# Substitutions in a nanobody against a DUF86 protein

The target is a DUF86 domain-containing protein from Desulfuribacillus alkaliarsenatis.

Target sequence: MLTKKIADLQKNILLLEQIKAEISIDNLHEDEVKYWAIERGLQLSVEIVIDIANILISANDWETPDTYRETLLKLGEKEIVPKAFAEKISGMAHFRNILVHDYLEMDENILKEVLTVGIADIVKYIDYVNRYLKS

Starting nanobody, numbered sequentially rather than by an antibody scheme: QVQLQESGGGLVQAGGSLRLSCAASGYTDSITSMGWYRQAPGKEREFVAAIFGDDTTGYADSVKGRFTISRDNAKNTVYLQMNSLKPEDTAVYYCAAKMSAWNDLRYWGQGTQVTVSS

The predicted pose of the binder on its target:
Amino acid sequence: MLTKKIADLQKNILLLEQIKAEISIDNLHEDEVKYWAIERGLQLSVEIVIDIANILISANDWETPDTYRETLLKLGEKEIVPKAFAEKISGMAHFRNILVHDYLEMDENILKEVLTVGIADIVKYIDYVNRYLKS
Amino acid sequence: QVQLQESGGGLVQAGGSLRLSCAASGYTDSITSMGWYRQAPGKEREFVAAIFGDDTTGYADSVKGRFTISRDNAKNTVYLQMNSLKPEDTAVYYCAAKMSAWNDLRYWGQGTQVTVSS
């Protein structure tokens, strides 16, 4: 059910905001436990974003795309979210792949930006999904 | 699209100061961050400083305490105040802008030369 996925995503956002308030953005490795929690929390959040997209695609009997990036872009194509917004967040697929497969190559400037301004994209995503479900 | 124009580079004595400016034009409403990179001859382009949409800043270790990034109220112009300049700071300085937090894609300016003489 989408309701549980949305609730899990909202919970993760709250936890990320709590950790963000407790860290120094200029020195993310000052507390390695919180750093690990940030990476894991962001990974889980992006995975839930993709899970919600797949549930919406399946619920409409649309063909499932081959990649996560295409899955997010399809939400724009089908007007669940604005096309420009889908393009903007399609980079979540690449970000998630770095966290899962290439964690030693994480550019901390990308991580800083995601923590600073990227969480708002996830909040907007939830808002677009909720508006779609009410229509 | 977005166009970036740097200015303020030049020749300065070691210990001196310069202020770089970067004006963004075109489709600027979706910019998520702006920043400065530099490239010395024979070296890779390296990060210097960034400012994000909430005015949070970040700096390379080599410039912390000497360089300050800032933005005007219109948020279309960023500045790099460079104090206590060293010969090692000699480089072409590039302004960069991002349109998404989730990837490495940047729009680049043409660059401005900063030369620090001993």
């Amino acid at each position: 059910m989408l309701t549980k996925k949305i609730a899990d995503l909202q919970k993760n956002i709250l936890l990320l905001e709590q950790i963000k308030a407790e860290i120094s953005i200029d020195n993310l490795h000052e507390d390695e436990v919180k750093y690990w929690a940030i990476e894991r929390g962001l990974q889980l959040s992006v995975e839930i974003v993709i899970d919600i997209a797949n549930i919406l695609i399946s619920a409409n009997d649309w063909e499932t795309p081959d990649t996560y990036r295409e899955t997010l872009l399809k939400l724009g194509e089908k007007e669940i979210v604005p096309k420009a917004f889908a393009e903007k967040i399609s980079g979540m697929a690449h970000f998630r792949n770095i966290l899962v497969h290439d964690y030693l190559e994480m550019d901390e400037n990308i991580l800083k930006e995601v923590l600073t301004v990227g969480i708002a994209d996830i909040v907007k995503y939830i808002d677009y999904v909720n508006r779609y479900l009410k229509s | 699209q977005v166009q970036l124009q740097e200015s303020g580079g030049g020749l300065v004595q070691a210990g001196g100061s310069l202020r770089l400016s970067c004006a963004a034009s075109g489709y600027t409403d979706s910019i998520t961050s702006m920043g400065w990179y530099r490239q010395a001859p024979g070296k890779e382009r390296e990060f210097v400083a960034a400012i994000f949409g909430d005015d949070t800043t970040g700096y390379a270790d080599s410039v912390k305490g000497r360089f300050t990034i800032s933005r005007d109220n219109a948020k279309n112009t960023v500045y790099l105040q460079m104090n206590s300049l060293k010969p090692e700071d000699t480089a072409v300085y590039y302004c960069a802008a991002k349109m998404s937090a989730w990837n490495d894609l940047r729009y680049w300016g043409q660059g401005t030369q900063v030369t620090v003489s001993s």

Nothing here comes from a measurement; every structure and every effect is predicted.

## Thr56Gln/Ser100Asp/Asn103Gly

The binder's Thr56, in CDR2, rests against target Ile25 and Thr116. In CDR3, Ser100 lies against target Lys88 and hydrogen-bonds to its backbone, while Asn103 grazes target Gly91 and Ile110. With Thr56Gln/Ser100Asp/Asn103Gly, is predicted binding tightened or loosened?

Prediction: Greatly loosened, by the look of it, so the starting design remains the baseline. The candidate has no reliable placement on the target. Aspartate may sit poorly beside backbone oxygens, but no single substitution can be blamed.

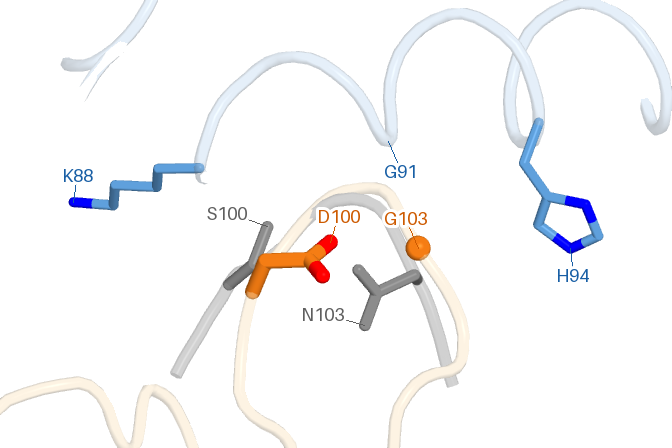
Ser100Asp/Asn103Gly near target Lys88, Gly91 and His94, with old side chains gray, new ones orange and target residues blue. Throughout, dashed lines are the polar contacts of just the one model drawn; only those that persist from model to model count as bonds in the text.

## Ser33Lys/Asn103His

Ser33, in the binder's CDR1, hydrogen-bonds to target Glu113, and Asn103 makes only its glancing contacts. In which direction does Ser33Lys/Asn103His push computed binding?

Prediction: Steeply downward, and the baseline stands. No dependable bound structure emerges. Lysine complements glutamate in charge, but may be too long for a site that suits serine.

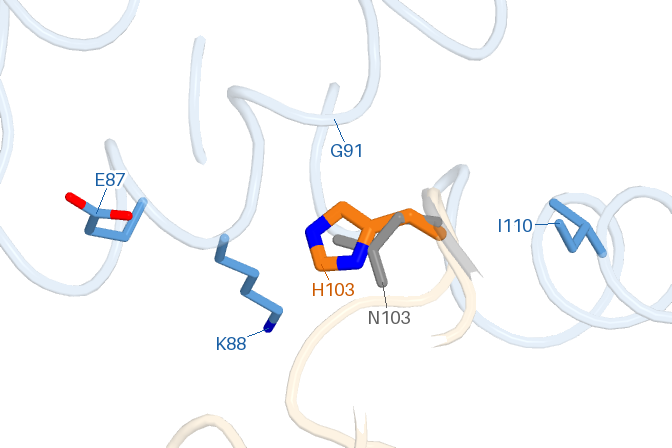
Asn103His with target Glu87, Lys88, Gly91 and Ile110.

## Trp102Phe

Trp102, in CDR3, nestles among target Gly91, Met92, Phe95, Val114, Gly118 and Ile122, and hydrogen-bonds to Asp121. What is your best estimate: does Trp102Phe strengthen, weaken or preserve binding?

Prediction: Weakens, by this estimate, so the baseline is unchanged. The new contacts are uncertain. Phenylalanine has a smaller ring system and no side-chain hydrogen-bond donor, which plausibly costs something when the rest of the loop is unaltered.

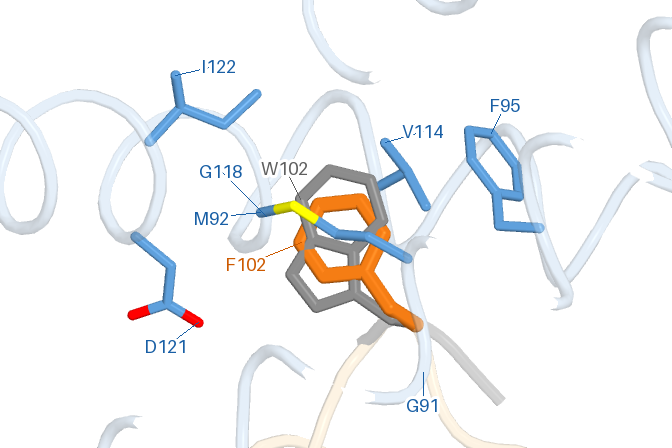
Trp102Phe among target Met92, Phe95, Val114, Asp121 and Ile122.

## Lys98Tyr/Met99Glu

In CDR3, Lys98 forms a salt bridge with target Glu113, and Met99 brushes target Lys88. In terms of modelled binding, is Lys98Tyr/Met99Glu an improvement or a regression over the baseline?

Prediction: A large regression, and the candidate is dropped. Its position on the target is unresolved. Tyrosine cannot keep the salt bridge, a likely cost, although Glu99 may also contribute.

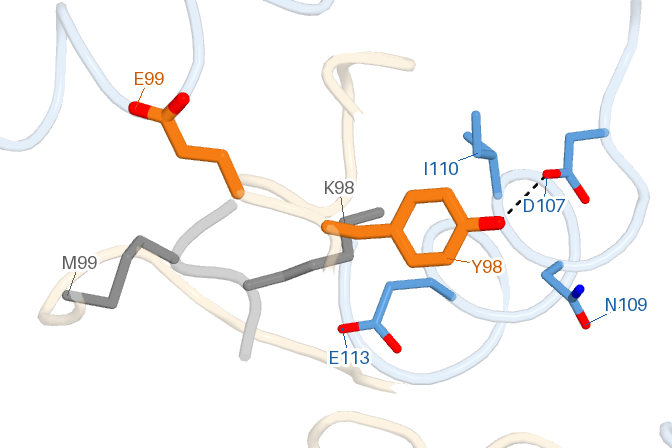
Lys98Tyr/Met99Glu with target Asp107, Asn109, Ile110 and Glu113.

## Ala101Tyr

Ala101, in CDR3, tucks against target Glu113 and Val114. With Ala101Tyr, is binding expected to tighten or loosen?

Prediction: To loosen sharply, so alanine stays. No convincing complex forms. Because this substitution comes alone, the loss belongs to it, and the space against the target helix probably admits a methyl group but not an aromatic ring.

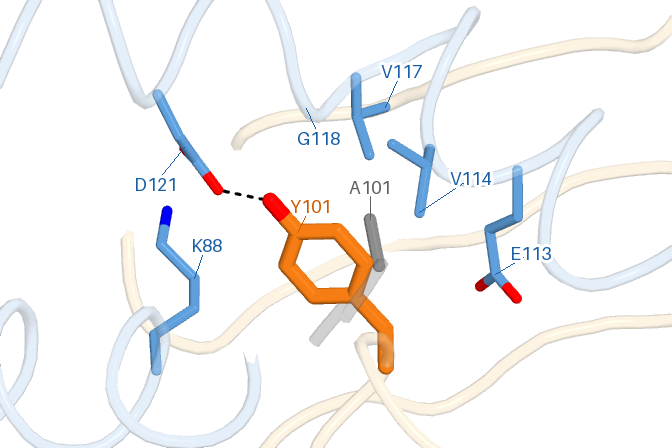
Ala101Tyr beside target Glu113, Val114, Val117 and Gly118.

## Phe52Tyr/Ala101Leu

Phe52, in CDR2, leans on target Lys112 and Glu113, and binder Ala101 meets the same helix at Glu113 and Val114. Which way does Phe52Tyr/Ala101Leu push predicted binding?

Prediction: Far downward, and the pair is set aside. The candidate cannot be placed with confidence. Leucine may crowd the helix, but this result cannot separate the two substitutions.

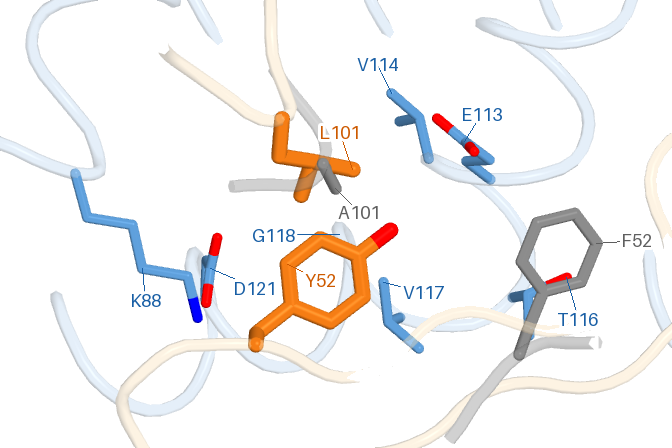
Phe52Tyr/Ala101Leu with target Glu113, Val114, Thr116 and Val117.

## Lys98Leu/Arg106His

The binder's Lys98 pairs with target Glu113, while Arg106, further along CDR3, just reaches target Asp107. Would you estimate that Lys98Leu/Arg106His strengthens, weakens or preserves binding?

Prediction: Weakens it greatly, by this estimate, and the baseline holds. No trustworthy contacts can be read. Both substitutions remove positive charge near acidic target residues, and the lost salt bridge is again a reasonable suspect.

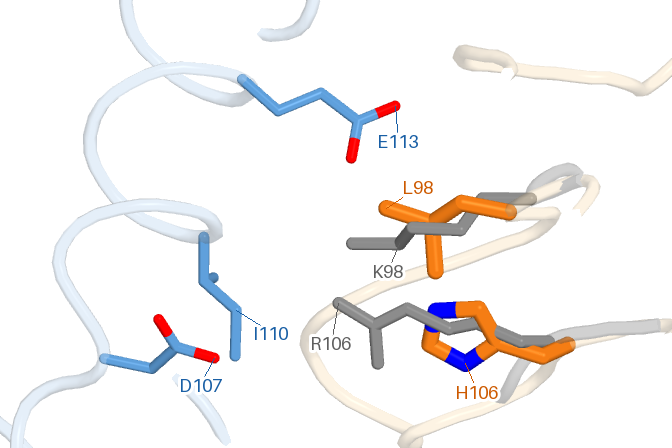
Lys98Leu/Arg106His laid onto the baseline's pose, with target Asp107, Ile110 and Glu113.

## Ser33Arg/Ala101Phe

Binder Ser33 hydrogen-bonds to target Glu113, and binder Ala101 sits against that glutamate and Val114. For computed binding, is Ser33Arg/Ala101Phe an improvement or a regression?

Prediction: A severe regression, so neither substitution is kept. The nanobody finds no clear seat. Two small side chains become bulky at the same stretch of helix, which suggests crowding.

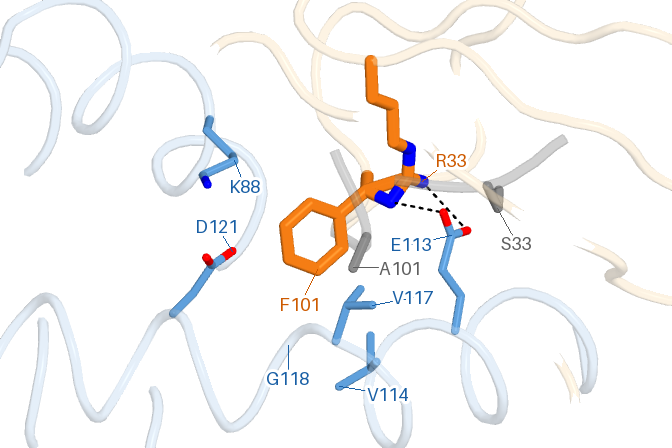
Ser33Arg/Ala101Phe near target Glu113, Val114 and Val117.

## Ser100Gly

The binder's Ser100 touches target Lys88 and hydrogen-bonds to its backbone. With Ser100Gly alone, is modelled binding tightened or loosened?

Prediction: Much loosened, by the look of it, leaving the baseline as it is. The bound arrangement is uncertain. Glycine removes the hydroxyl and makes the backbone more flexible, and in this particular loop sequence nothing seems to compensate.

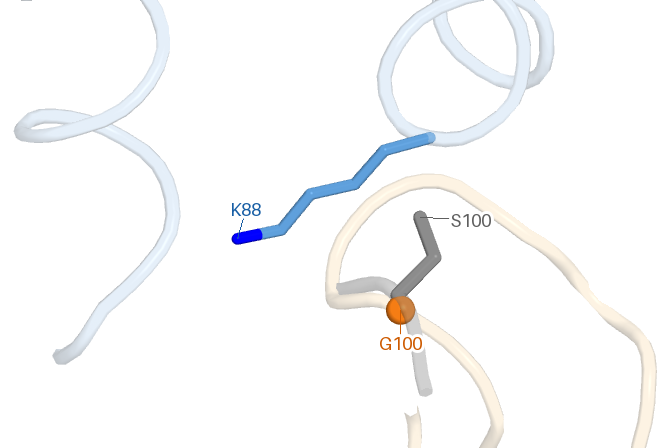
Ser100Gly beside target Lys88.

## Met99Asp/Ser100Gly/Trp102Phe

In CDR3, Met99 skims target Lys88, Ser100 bonds to that lysine's backbone, and Trp102 occupies the target's hydrophobic patch around Met92 and Phe95 while bonding to Asp121. In which direction does Met99Asp/Ser100Gly/Trp102Phe push predicted binding?

Prediction: Upward, and this candidate becomes the baseline. Phe102 keeps the hydrophobic contacts but loses target Asp121, while Asp99 and Gly100 only graze the target. Binder Asn103 gains hydrogen bonds to the backbone of target Glu87 and Lys88, and Ala101 shifts from target Val114 to Val117. Binder Thr32 loses its hydrogen bond to target Glu113, and binder Asp104 no longer sits close to the like-charged target Asp107.

Two substitutions that hurt separately thus belong to a combination that helps. The loop probably settles differently, gaining backbone bonds and easing repulsion, though no one substitution can take the credit.

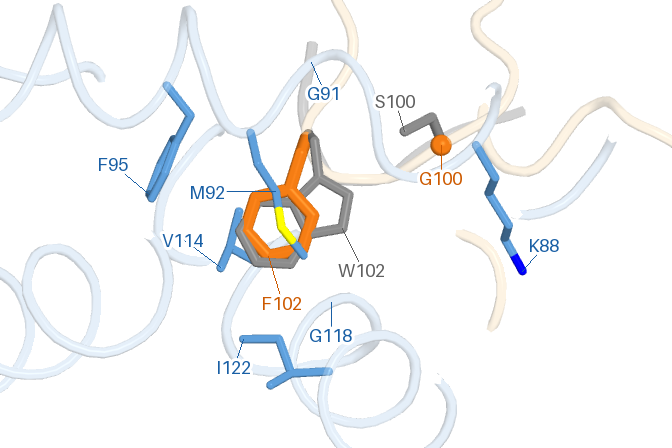
Ser100Gly/Trp102Phe with target Lys88, Met92, Phe95, Val114 and Ile122.

## Ala101Lys/Phe102Val/Asn103Thr

Binder Ala101 now meets target Glu113 and Val117, Phe102 covers the hydrophobic patch, and Asn103 bonds to the backbone of target Glu87, Lys88 and Gly91. By your best estimate, does Ala101Lys/Phe102Val/Asn103Thr strengthen, weaken or preserve binding?

Prediction: Weakens it markedly, and the candidate is discarded. Without a credible complex, the cause is conjecture: lysine may be too large, valine too small, and threonine too short to reach the backbone.

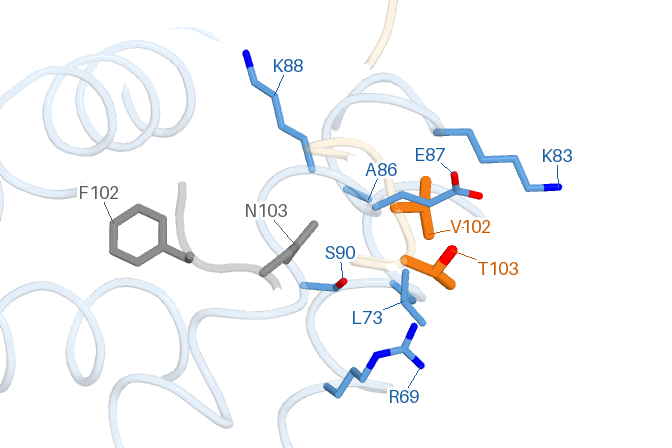
Phe102Val/Asn103Thr laid onto the baseline's pose, with target Arg69, Glu87, Lys88 and Ser90.

## Thr56Val/Asp104Glu

In this baseline, CDR2's Thr56 contacts target Lys112 and Thr116, and CDR3's Asp104 scarcely reaches target His94. In terms of expected binding, is Thr56Val/Asp104Glu an improvement or a regression?

Prediction: An improvement, and both substitutions enter the baseline. Val56 keeps threonine's partners and adds target Ile25, while Glu104 has no steady partner here. Binder Phe52 gains target Thr116 and Ala101 regains target Val114. Binder Phe102 loses target Ile122, and Asn103 trades its bonds to target Glu87 and Lys88 for packing against Lys88.

Exchanging a hydroxyl for a methyl plausibly suits the nonpolar Ile25, but valine's effect is not isolated from glutamate's.

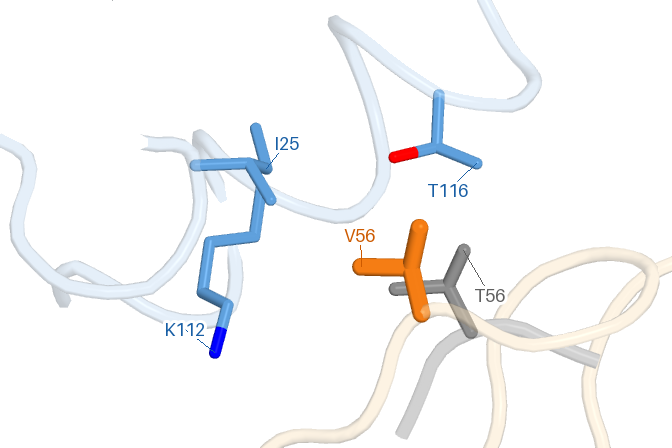
Thr56Val with target Ile25, Lys112 and Thr116.

## Gly58His/Tyr59Ser/Ala101Asn

In CDR2, Gly58 brushes target Asn109 and Lys112, and the backbone of Tyr59 hydrogen-bonds to that asparagine. Binder Ala101 fits against target Glu113, Val114 and Val117. With Gly58His/Tyr59Ser/Ala101Asn, is computed binding tightened or loosened?

Prediction: Loosened a great deal, so the baseline stays. No firm placement emerges. A larger, polar residue probably fits badly against the two valines, though the CDR2 substitutions could matter too.

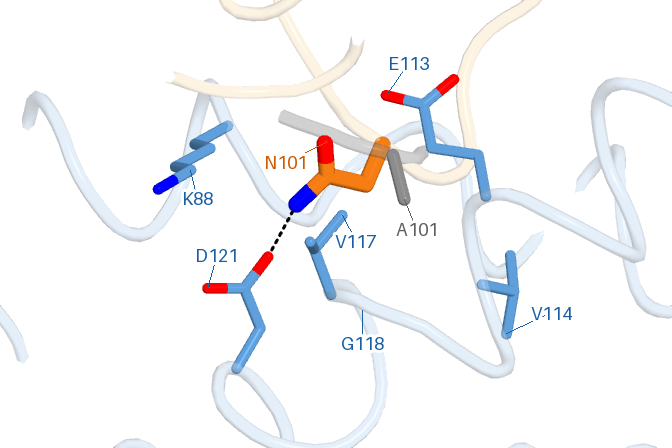
Ala101Asn near target Glu113, Val114 and Val117.

## Gly58Arg/Gly100Asn

Both binder glycines make only light contact, Gly58 with target Asn109 and Lys112, and Gly100 with target Lys88, Glu113 and Asp121. In which direction does Gly58Arg/Gly100Asn push modelled binding?

Prediction: Strongly downward, and both glycines remain. The candidate's contacts are too uncertain to explain why. Either site may lack room for these side chains, or favor a backbone shape that glycine adopts more easily.

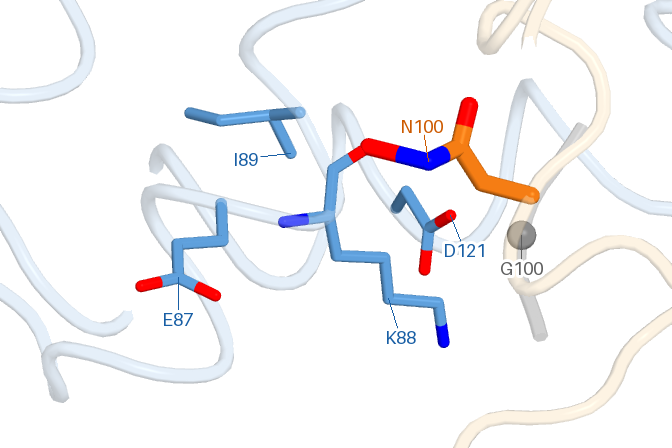
Gly100Asn with target Glu87, Lys88, Ile89 and Asp121.

## Phe52Tyr

The binder's Phe52 now lies across target Asn109, Lys112, Glu113 and Thr116. Could you estimate whether Phe52Tyr strengthens, weakens or preserves binding?

Prediction: Strengthens it greatly, by this estimate, giving a new baseline. Tyr52 keeps all those partners except Asn109. In CDR3, Asp99 now lies against target Lys88 and forms a salt bridge with it, and Phe102 adds target Ile89.

A hydroxyl may suit these polar surroundings, but it shows no new hydrogen bond to the target, so local contacts do not explain the gain. The earlier loss with Phe52Tyr/Ala101Leu now points toward leucine, although the backgrounds differ.

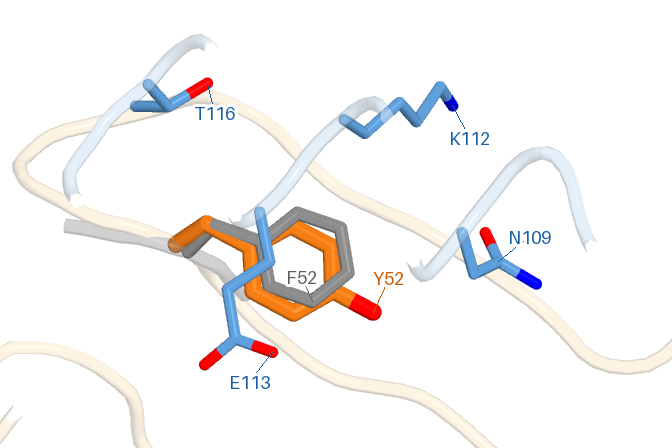
Phe52Tyr with target Asn109, Lys112, Glu113 and Thr116.

## Tyr52Met/Asp99Ala/Ala101Asn

Binder Tyr52 covers target Lys112, Glu113 and Thr116, Asp99 pairs with target Lys88, and Ala101 adjoins target Glu113, Val114 and Val117. For predicted binding, is Tyr52Met/Asp99Ala/Ala101Asn an improvement or a regression over the baseline?

Prediction: A major regression, and nothing is carried forward. The complex is poorly defined. Losing an aromatic ring, losing a salt bridge and enlarging residue 101 could each contribute.

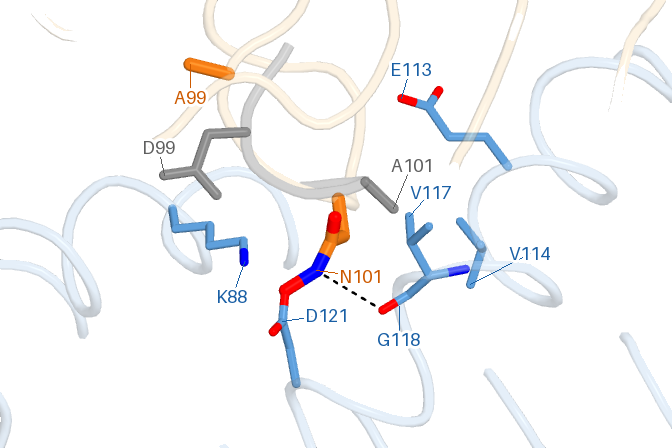
Asp99Ala/Ala101Asn with target Lys88, Glu113, Val114 and Val117.

## Ser33Lys

The binder's Ser33 still hydrogen-bonds to target Glu113. With Ser33Lys alone, is predicted binding tightened or loosened?

Prediction: Loosened, by the look of it, so serine stays. Lys33 does form a salt bridge with Glu113. In the baseline, however, binder Lys98 already serves that glutamate, and a second lysine may cost more in crowding, repulsion and lost hydration than it returns.

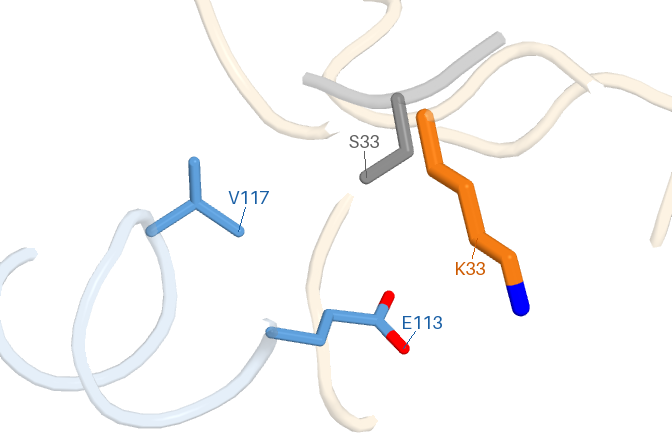
Ser33Lys with target Glu113 and Val117.

## What this target wants from a binder

The best design is Phe52Tyr/Thr56Val/Met99Asp/Ser100Gly/Trp102Phe/Asp104Glu. It is predicted to bind far better than the starting nanobody, through a confidently modelled interface.

Final sequence: QVQLQESGGGLVQAGGSLRLSCAASGYTDSITSMGWYRQAPGKEREFVAAIYGDDVTGYADSVKGRFTISRDNAKNTVYLQMNSLKPEDTAVYYCAAKDGAFNELRYWGQGTQVTVSS

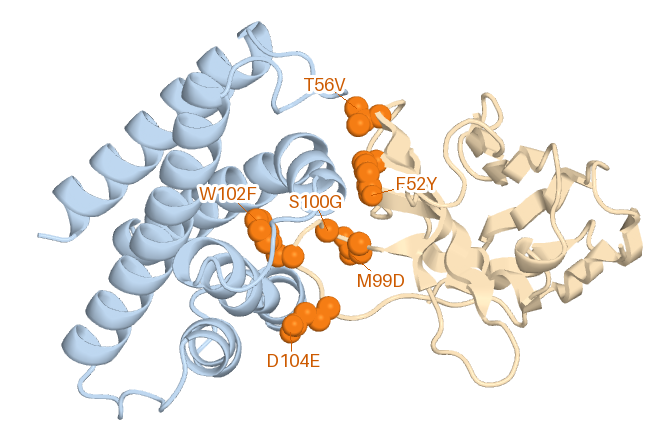
The whole final complex, with the target pale blue, the binder pale orange and side chains that differ from the start as orange spheres.

The predictions favor a CDR3 that sets an aromatic ring, Phe102, on the target's patch of Ile89, Gly91, Met92, Phe95, Val114 and Gly118. Beside it they favor a very small Ala101 against target Glu113, Val114 and Val117. Every candidate that enlarges this alanine fares far worse, although only tyrosine is tested alone.

Around that core they favor complementary polar groups: binder Ser33 and Lys98 for target Glu113, and binder Asp99 for target Lys88. In the final model, binder Glu104 also forms a salt bridge with target Arg69, and the CDR3 backbone bonds to the backbone of target Lys88 and Gly91. In CDR2, the preference is for tyrosine at 52 and, less certainly, a compact nonpolar residue at 56, both against target Lys112 and Thr116.

They disfavor long basic side chains at binder position 33 and, on the evidence of combined substitutions only, removing Lys98 or adding bulk at Gly58. Finally, they favor treating Asp99, Gly100 and Phe102 as a unit, since the glycine and the phenylalanine each lower predicted binding when introduced alone.